# Variants of an antibody Fv designed against single-strand DNA-binding protein

Target, single-strand DNA-binding protein (RFA1, RPA1): MTTIDEAKNMRSGINVEGTVERKSEVRNVNTKAGSTVDVADAMLVDNGMEIKITLWAEDANNIQNGDKIKIENGYTNEFKGEVQLGKGKFGKLEKI

Starting Fv: VH: QLQLQESGPGLVKPSETLTLTCTVSGGSVDTEYTFWVWIRQPPGKGLEWIGHIFGGEPPNYNPSLKSRVTVSVDTSKNQFSLKLNSVAATDTALYYCAREIYNKDRSGIDIWGQGTLVTVSS VL: QSALTQPASVSGSPGQSITISCTGTSSDIVKSNLVSWYQQHPGKAPELMIYKVSKRPSGVSDRFSGSKSGNTASLTISGLQAEDEADYYCSSLGSGNRIVFGGGTKLTVL

The site centres on two target loops, Met10 to Ser12 and Gly88 to Phe90, and on the strand residues from Asn73 to Glu78. Binder residues are labelled VH or VL and numbered sequentially along each chain, not by an antibody scheme; residues without a chain label belong to the target. All structures and effects on binding come from computation, and none has been measured. Each variant is built on, and compared with, the best design so far, called the template.

(1) VH Glu100Ala + VH Tyr102Arg changes two CDR-H3 residues: the glutamate forms a salt bridge with Arg11, and the tyrosine lies against Met10, Arg11 and Ser12. The pair is expected to lower affinity sharply, and no reliable binding pose emerges. Removing an acid and adding a positive charge beside Arg11 is plausibly unfavourable, although the two effects cannot be separated.

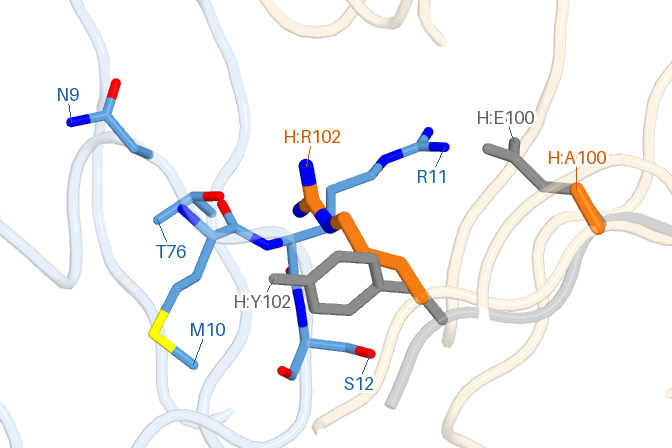
VH Glu100Ala + VH Tyr102Arg near Met10, Arg11 and Ser12, with old side chains in gray, new ones in orange and target residues in blue. Dashes in these pictures mark polar contacts in a single prediction; the text follows the consensus of the predictions, so the two can differ.

(2) VH Glu32Arg + VL Leu34His replaces a CDR-H1 glutamate that hydrogen-bonds to Asn73 and touches Phe90, and a CDR-L1 leucine that rests against Arg11. Together they push predicted binding far downward. The complex cannot be modelled with confidence, and either mutation could be responsible.

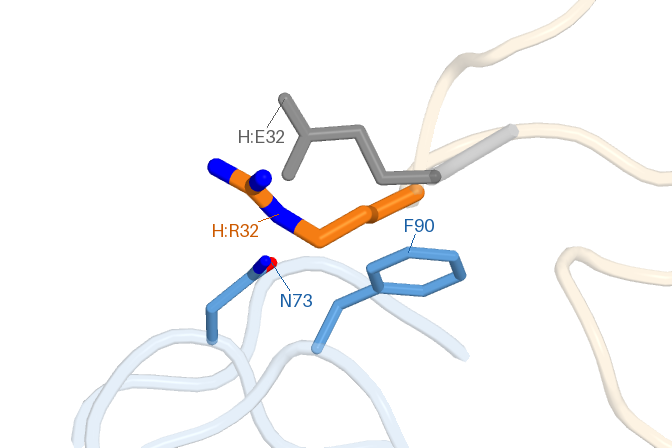
VH Glu32Arg beside target Asn73 and Phe90.

(3) VH Gly55Asn adds a polar side chain to a CDR-H2 residue that only grazes Phe90. Predicted affinity decreases greatly relative to the template. With no dependable pose the cause is uncertain, but an amide may be poorly suited to the surface of an aromatic ring.

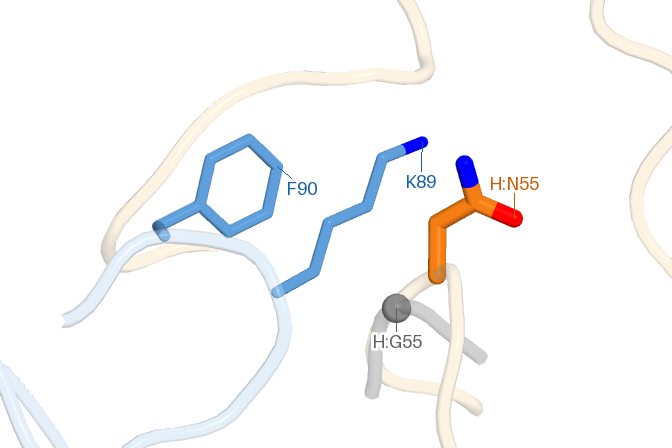
VH Gly55Asn beside target Lys89 and Phe90.

(4) VH Phe54Tyr adds a hydroxyl to the CDR-H2 ring that contacts Ser12, Tyr75 and Phe90. The prediction is that binding strengthens, and this variant becomes the template. The ring keeps the same partners. Nearby, VH Glu57 gains contact with Gly88 and VH Asn60 with Asn77 and Glu78, while hydrogen bonds to Asn77 are lost. These shifts do not clearly explain the gain.

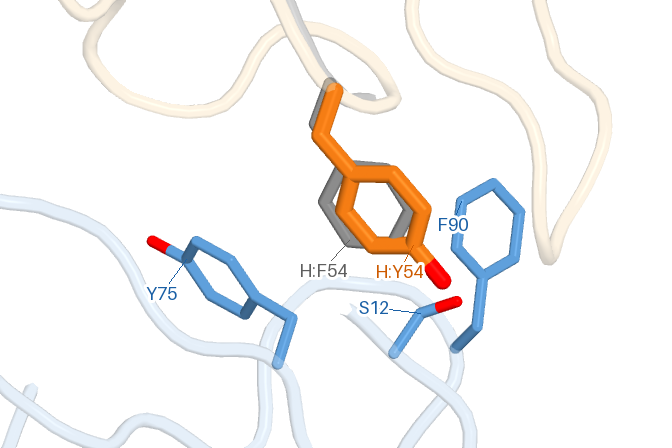
VH Phe54Tyr among target Ser12, Tyr75 and Phe90.

(5) VH Tyr102Leu puts a branched aliphatic group in place of the ring covering Met10, Arg11 and Ser12. The computed call is much weaker binding than the template. No trustworthy pose is obtained; leucine may be unable to reproduce the ring's broad contact with this loop.

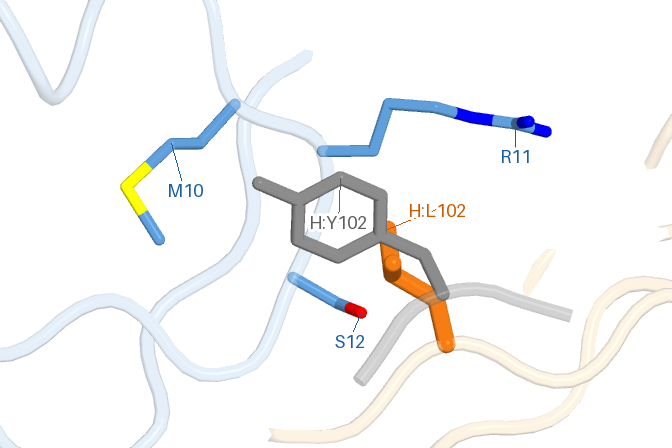
VH Tyr102Leu against target Met10, Arg11 and Ser12.

(6) VH Asn60Glu + VL Gly96Arg alters a CDR-H2 asparagine that contacts Asn77 and hydrogen-bonds to the Glu78 backbone, and a CDR-L3 glycine that skims Glu78 and Val83. The combination is expected to lower affinity. The new glutamate forms a salt bridge with Arg11 and the arginine lies against Glu78, but the backbone bond disappears, as does packing elsewhere against Ser12, Gly88 and Lys89. The added salt bridge apparently does not repay these losses.

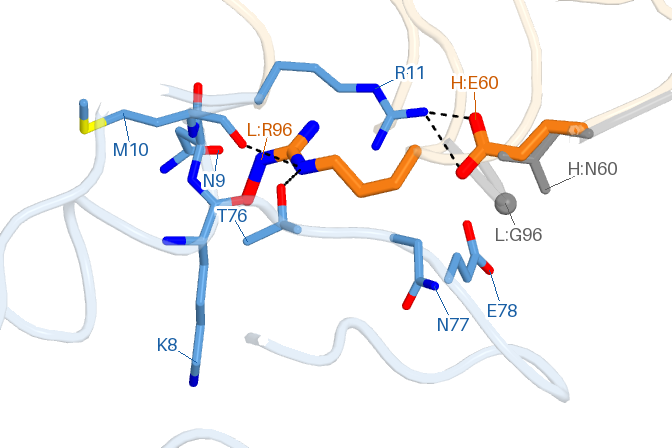
VH Asn60Glu + VL Gly96Arg with target Arg11, Asn77 and Glu78.

(7) VH Gly55Arg places a long, positive side chain where glycine lightly touches Lys89 and Phe90. This drives predicted binding steeply downward and leaves the pose unresolved. Repulsion from Lys89 is a possible cause.

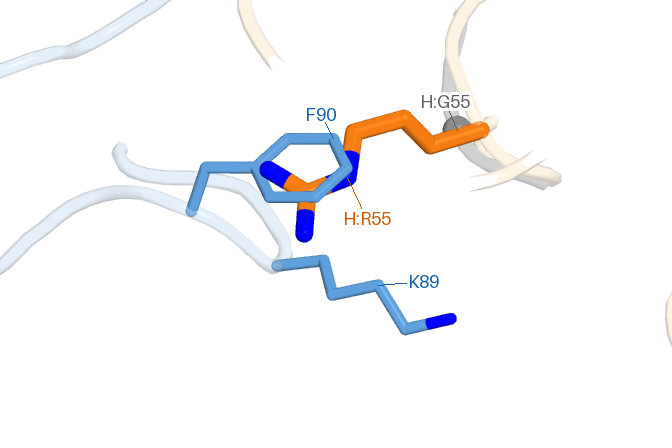
VH Gly55Arg beside target Lys89 and Phe90.

(8) VL Asn97Arg lengthens a CDR-L3 residue whose packing and hydrogen bonds are confined to Thr76. Modelled affinity increases, and the mutation is carried forward. The arginine still hydrogen-bonds to Thr76, adds bonds to the backbone of Lys8 and Met10, and lies along Asn77, Glu78 and Val83. Its reach and multiple hydrogen-bond donors probably allow it to join two parts of the site.

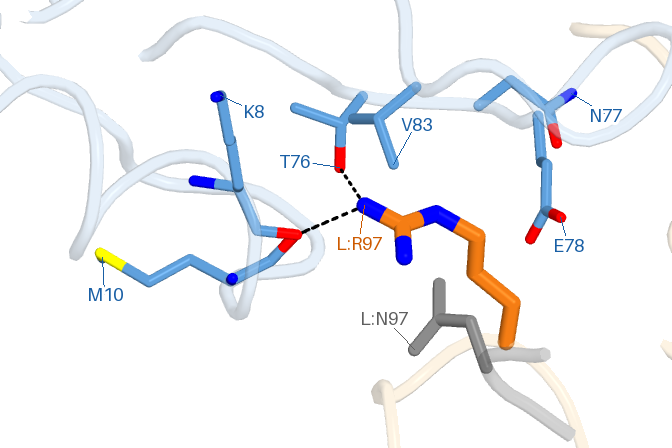
VL Asn97Arg with target Lys8, Met10, Thr76, Asn77, Glu78 and Val83.

(9) VH Tyr33Asn + VH Glu100Asp shortens both a CDR-H1 residue that now rests on Asn73 and the acid paired with Arg11. Binding is predicted to strengthen, and both mutations enter the template. VH Asn33 hydrogen-bonds to Ser12, and VH Asp100 preserves the salt bridge. Compact polar groups may fit this loop better, but neither mutation can be credited alone.

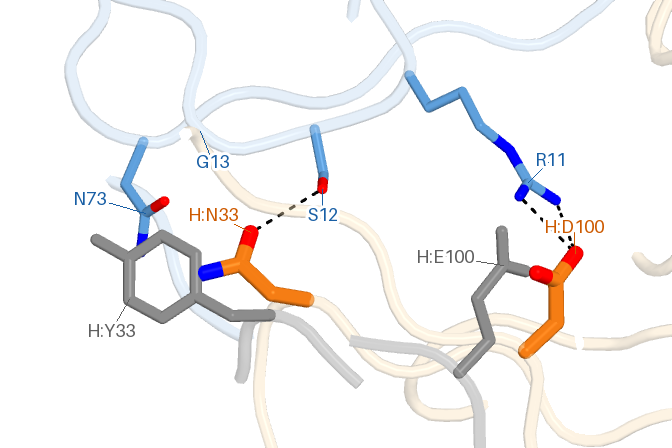
VH Tyr33Asn + VH Glu100Asp with target Arg11, Ser12, Gly13 and Asn73.

(10) VH Tyr54Phe removes the hydroxyl from the ring set among Ser12, Tyr75 and Phe90. The computed result is greatly weakened binding. Phenylalanine touches the same residues, so the contacts offer no explanation, but the direction agrees with variant 4 in favouring the hydroxyl.

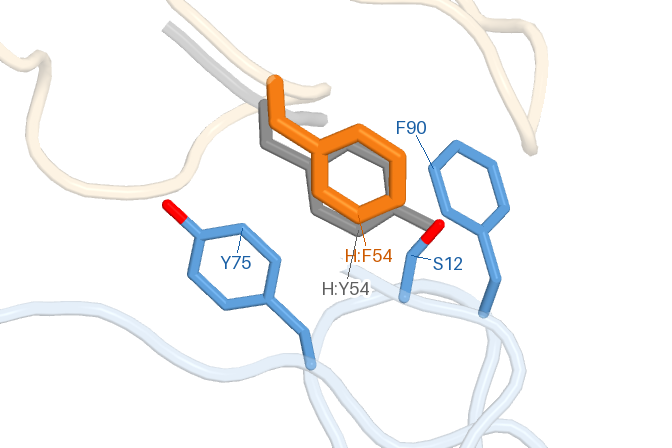
VH Tyr54Phe among target Ser12, Tyr75 and Phe90.

(11) VH Tyr102Leu is applied to the current template, where the tyrosine still spans Met10, Arg11 and Ser12. It is expected to lower affinity severely. Leucine reaches only Arg11, and VL Leu34 loses its own contact with that residue. This suggests that the ring both covers the loop and helps organise the packing around Arg11.

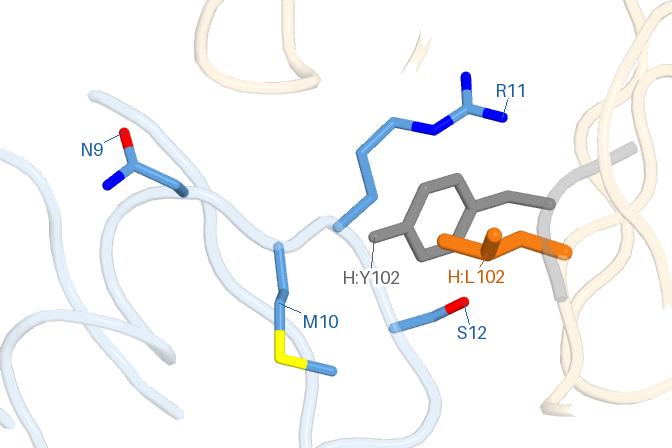
VH Tyr102Leu beside target residues Asn9 to Ser12.

(12) VH Tyr102Thr exchanges the same loop-covering ring for a small hydroxyl-bearing side chain. This pushes predicted binding downward. Threonine scarcely reaches Arg11 and Ser12, and a new salt bridge between VL Arg97 and Glu78 seems insufficient to offset the missing surface.

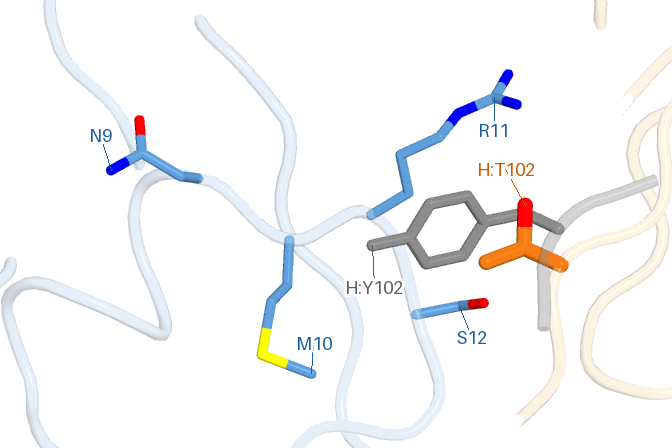
VH Tyr102Thr beside target residues Asn9 to Ser12.

(13) VH Asn60Asp converts an amide that now hydrogen-bonds to Asn77 into an acid of similar size. Predicted affinity decreases relative to the template. The aspartate loses the bond and makes only marginal contact with Asn77 and Glu78. Its side chain cannot donate a hydrogen bond, and its charge may be repelled by Glu78.

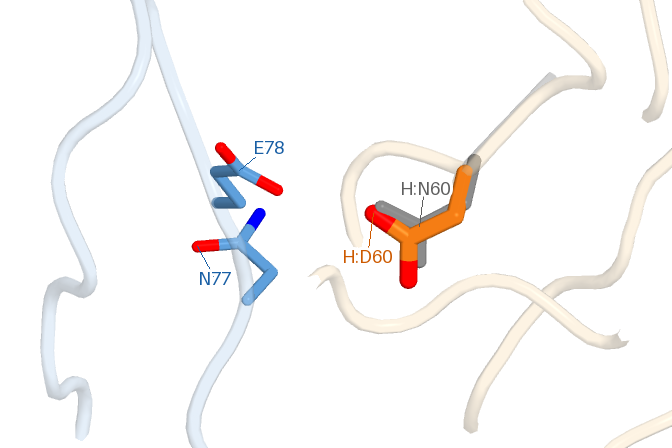
VH Asn60Asp near target Asn77 and Glu78.

(14) VH Glu57Tyr + VH Pro58Ala changes adjacent CDR-H2 residues: the glutamate contacts Tyr75 and hydrogen-bonds to the Lys89 backbone, and the proline backbone bonds to Asn77. The prediction is that binding stays about the same, so the template is retained. The tyrosine keeps the Lys89 bond and lies against Gly88 and Lys89, while the alanine takes up contact with Tyr75. Gains and losses appear to balance.

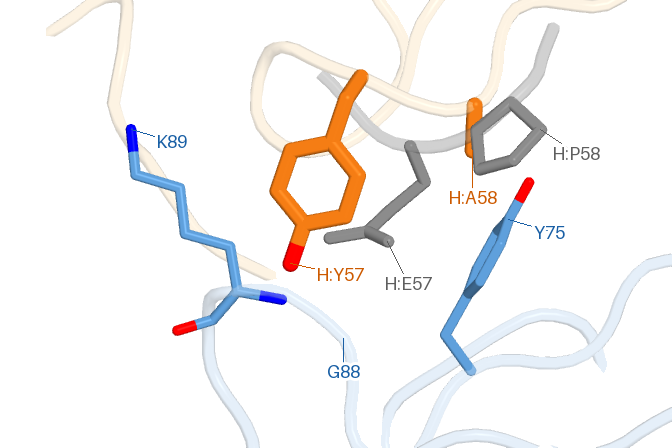
VH Glu57Tyr + VH Pro58Ala with target Tyr75, Gly88 and Lys89.

(15) VH Tyr54Arg substitutes a flexible, charged side chain for the ring touching Ser12, Tyr75 and Phe90. The computed call is a large loss of binding. Arginine retains only Phe90, and other contacts with Met10, Ser12 and Lys89 also lapse. An aromatic ring here probably helps seat the Fv across both target loops.

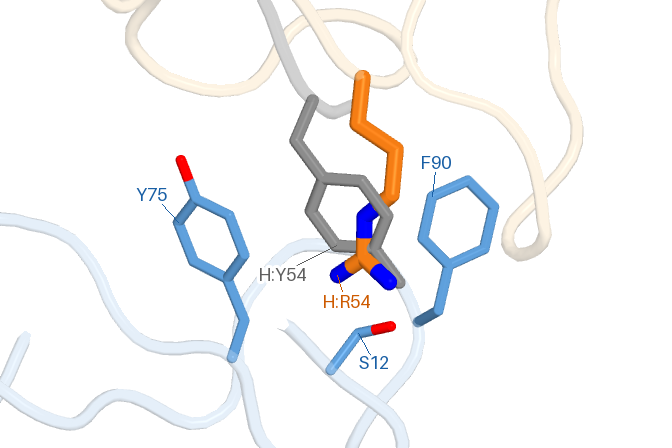
VH Tyr54Arg among target Ser12, Tyr75 and Phe90.

(16) VH Gly55Leu adds a nonpolar side chain where glycine brushes Lys89 and Phe90. It is expected to raise affinity and is carried forward. Leucine packs against both residues and VL Arg97 gains a salt bridge with Glu78, although Lys89 loses packing with VH Asp30 and a hydrogen bond with VH Glu57. Given the results for asparagine and arginine on earlier templates, the lysine's hydrocarbon stem and the phenyl ring seem to prefer a hydrophobic partner.

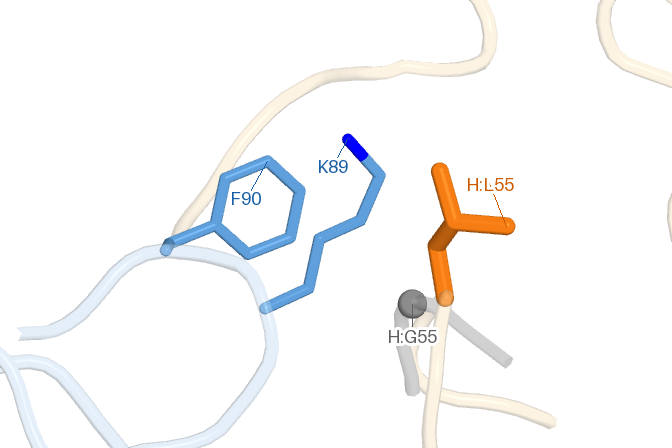
VH Gly55Leu beside target Lys89 and Phe90.

(17) VH Tyr102Gln replaces the ring over Met10, Arg11 and Ser12 with a flexible amide. Predicted binding moves downward. The glutamine packs only against Arg11, with a hydrogen bond from its backbone to Ser12. New hydrogen bonds from VH Asn33 to Asn73 and from VH His52 to Arg11 apparently cannot make up for the reduced coverage and the loss of the Glu78 salt bridge.

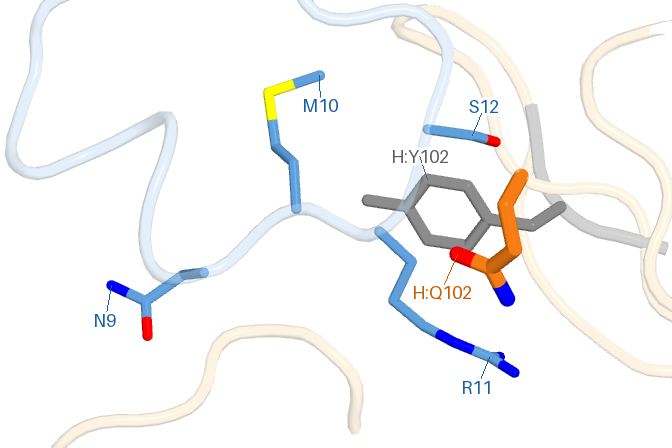
VH Tyr102Gln beside target residues Asn9 to Ser12.

(18) VH Gly56Arg + VH Tyr102Leu changes a CDR-H2 glycine at the edge of Lys89 together with the tyrosine spanning Met10 to Ser12. Modelled affinity decreases greatly, and no reliable pose is found. The leucine alone is strongly unfavourable in variants 5 and 11 and could account for this, so the arginine's effect remains unknown.

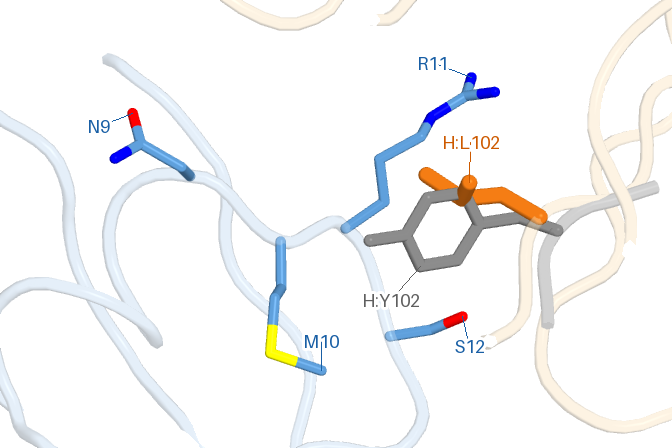
VH Tyr102Leu near target residues Asn9 to Ser12.

The best design overall is variant 16, which carries VH Tyr33Asn + VH Phe54Tyr + VH Gly55Leu + VH Glu100Asp + VL Asn97Arg. It is predicted to bind far better than the starting Fv, and its interface is modelled with confidence.

Final Fv: VH: QLQLQESGPGLVKPSETLTLTCTVSGGSVDTENTFWVWIRQPPGKGLEWIGHIYLGEPPNYNPSLKSRVTVSVDTSKNQFSLKLNSVAATDTALYYCARDIYNKDRSGIDIWGQGTLVTVSS VL: QSALTQPASVSGSPGQSITISCTGTSSDIVKSNLVSWYQQHPGKAPELMIYKVSKRPSGVSDRFSGSKSGNTASLTISGLQAEDEADYYCSSLGSGRRIVFGGGTKLTVL

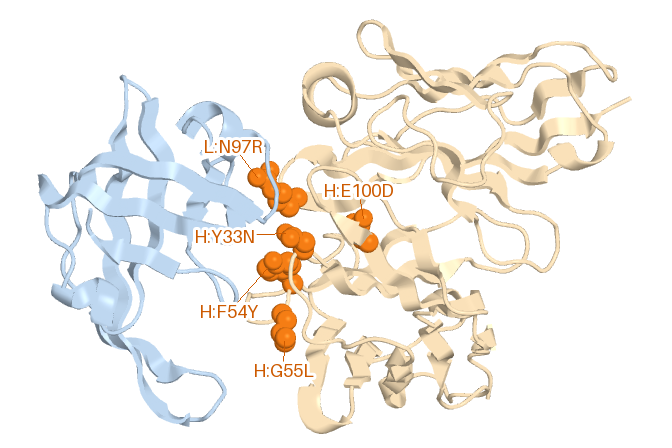
The final complex, with the target in pale blue, the binder in pale orange and side chains that differ from the start as orange spheres.

At the target's Met10 to Ser12 loop, the predictions favour tyrosine at VH 102 for broad coverage, and an acid at VH 100 to pair with Arg11, which is also flanked by VH Phe35, VL Leu34 and VL Leu93. Aspartate at VH 100 is favoured in combination with asparagine at VH 33, which hydrogen-bonds to Ser12 and the Gly13 backbone. Around Tyr75, Lys89 and Phe90, they favour tyrosine at VH 54 and a hydrophobic leucine at VH 55, with VH Asp30 and VH Glu32 supplying polar contacts to Lys89 and Asn73. Along Thr76 to Glu78, they favour a neutral amide at VH 60 and an arginine at VL 97 that also reaches the backbone of Lys8 and Met10. VH 57 and VH 58 tolerate the one paired change examined. The predictions argue against smaller, non-aromatic residues at VH 102, phenylalanine or arginine at VH 54, asparagine or arginine at VH 55, and aspartate at VH 60.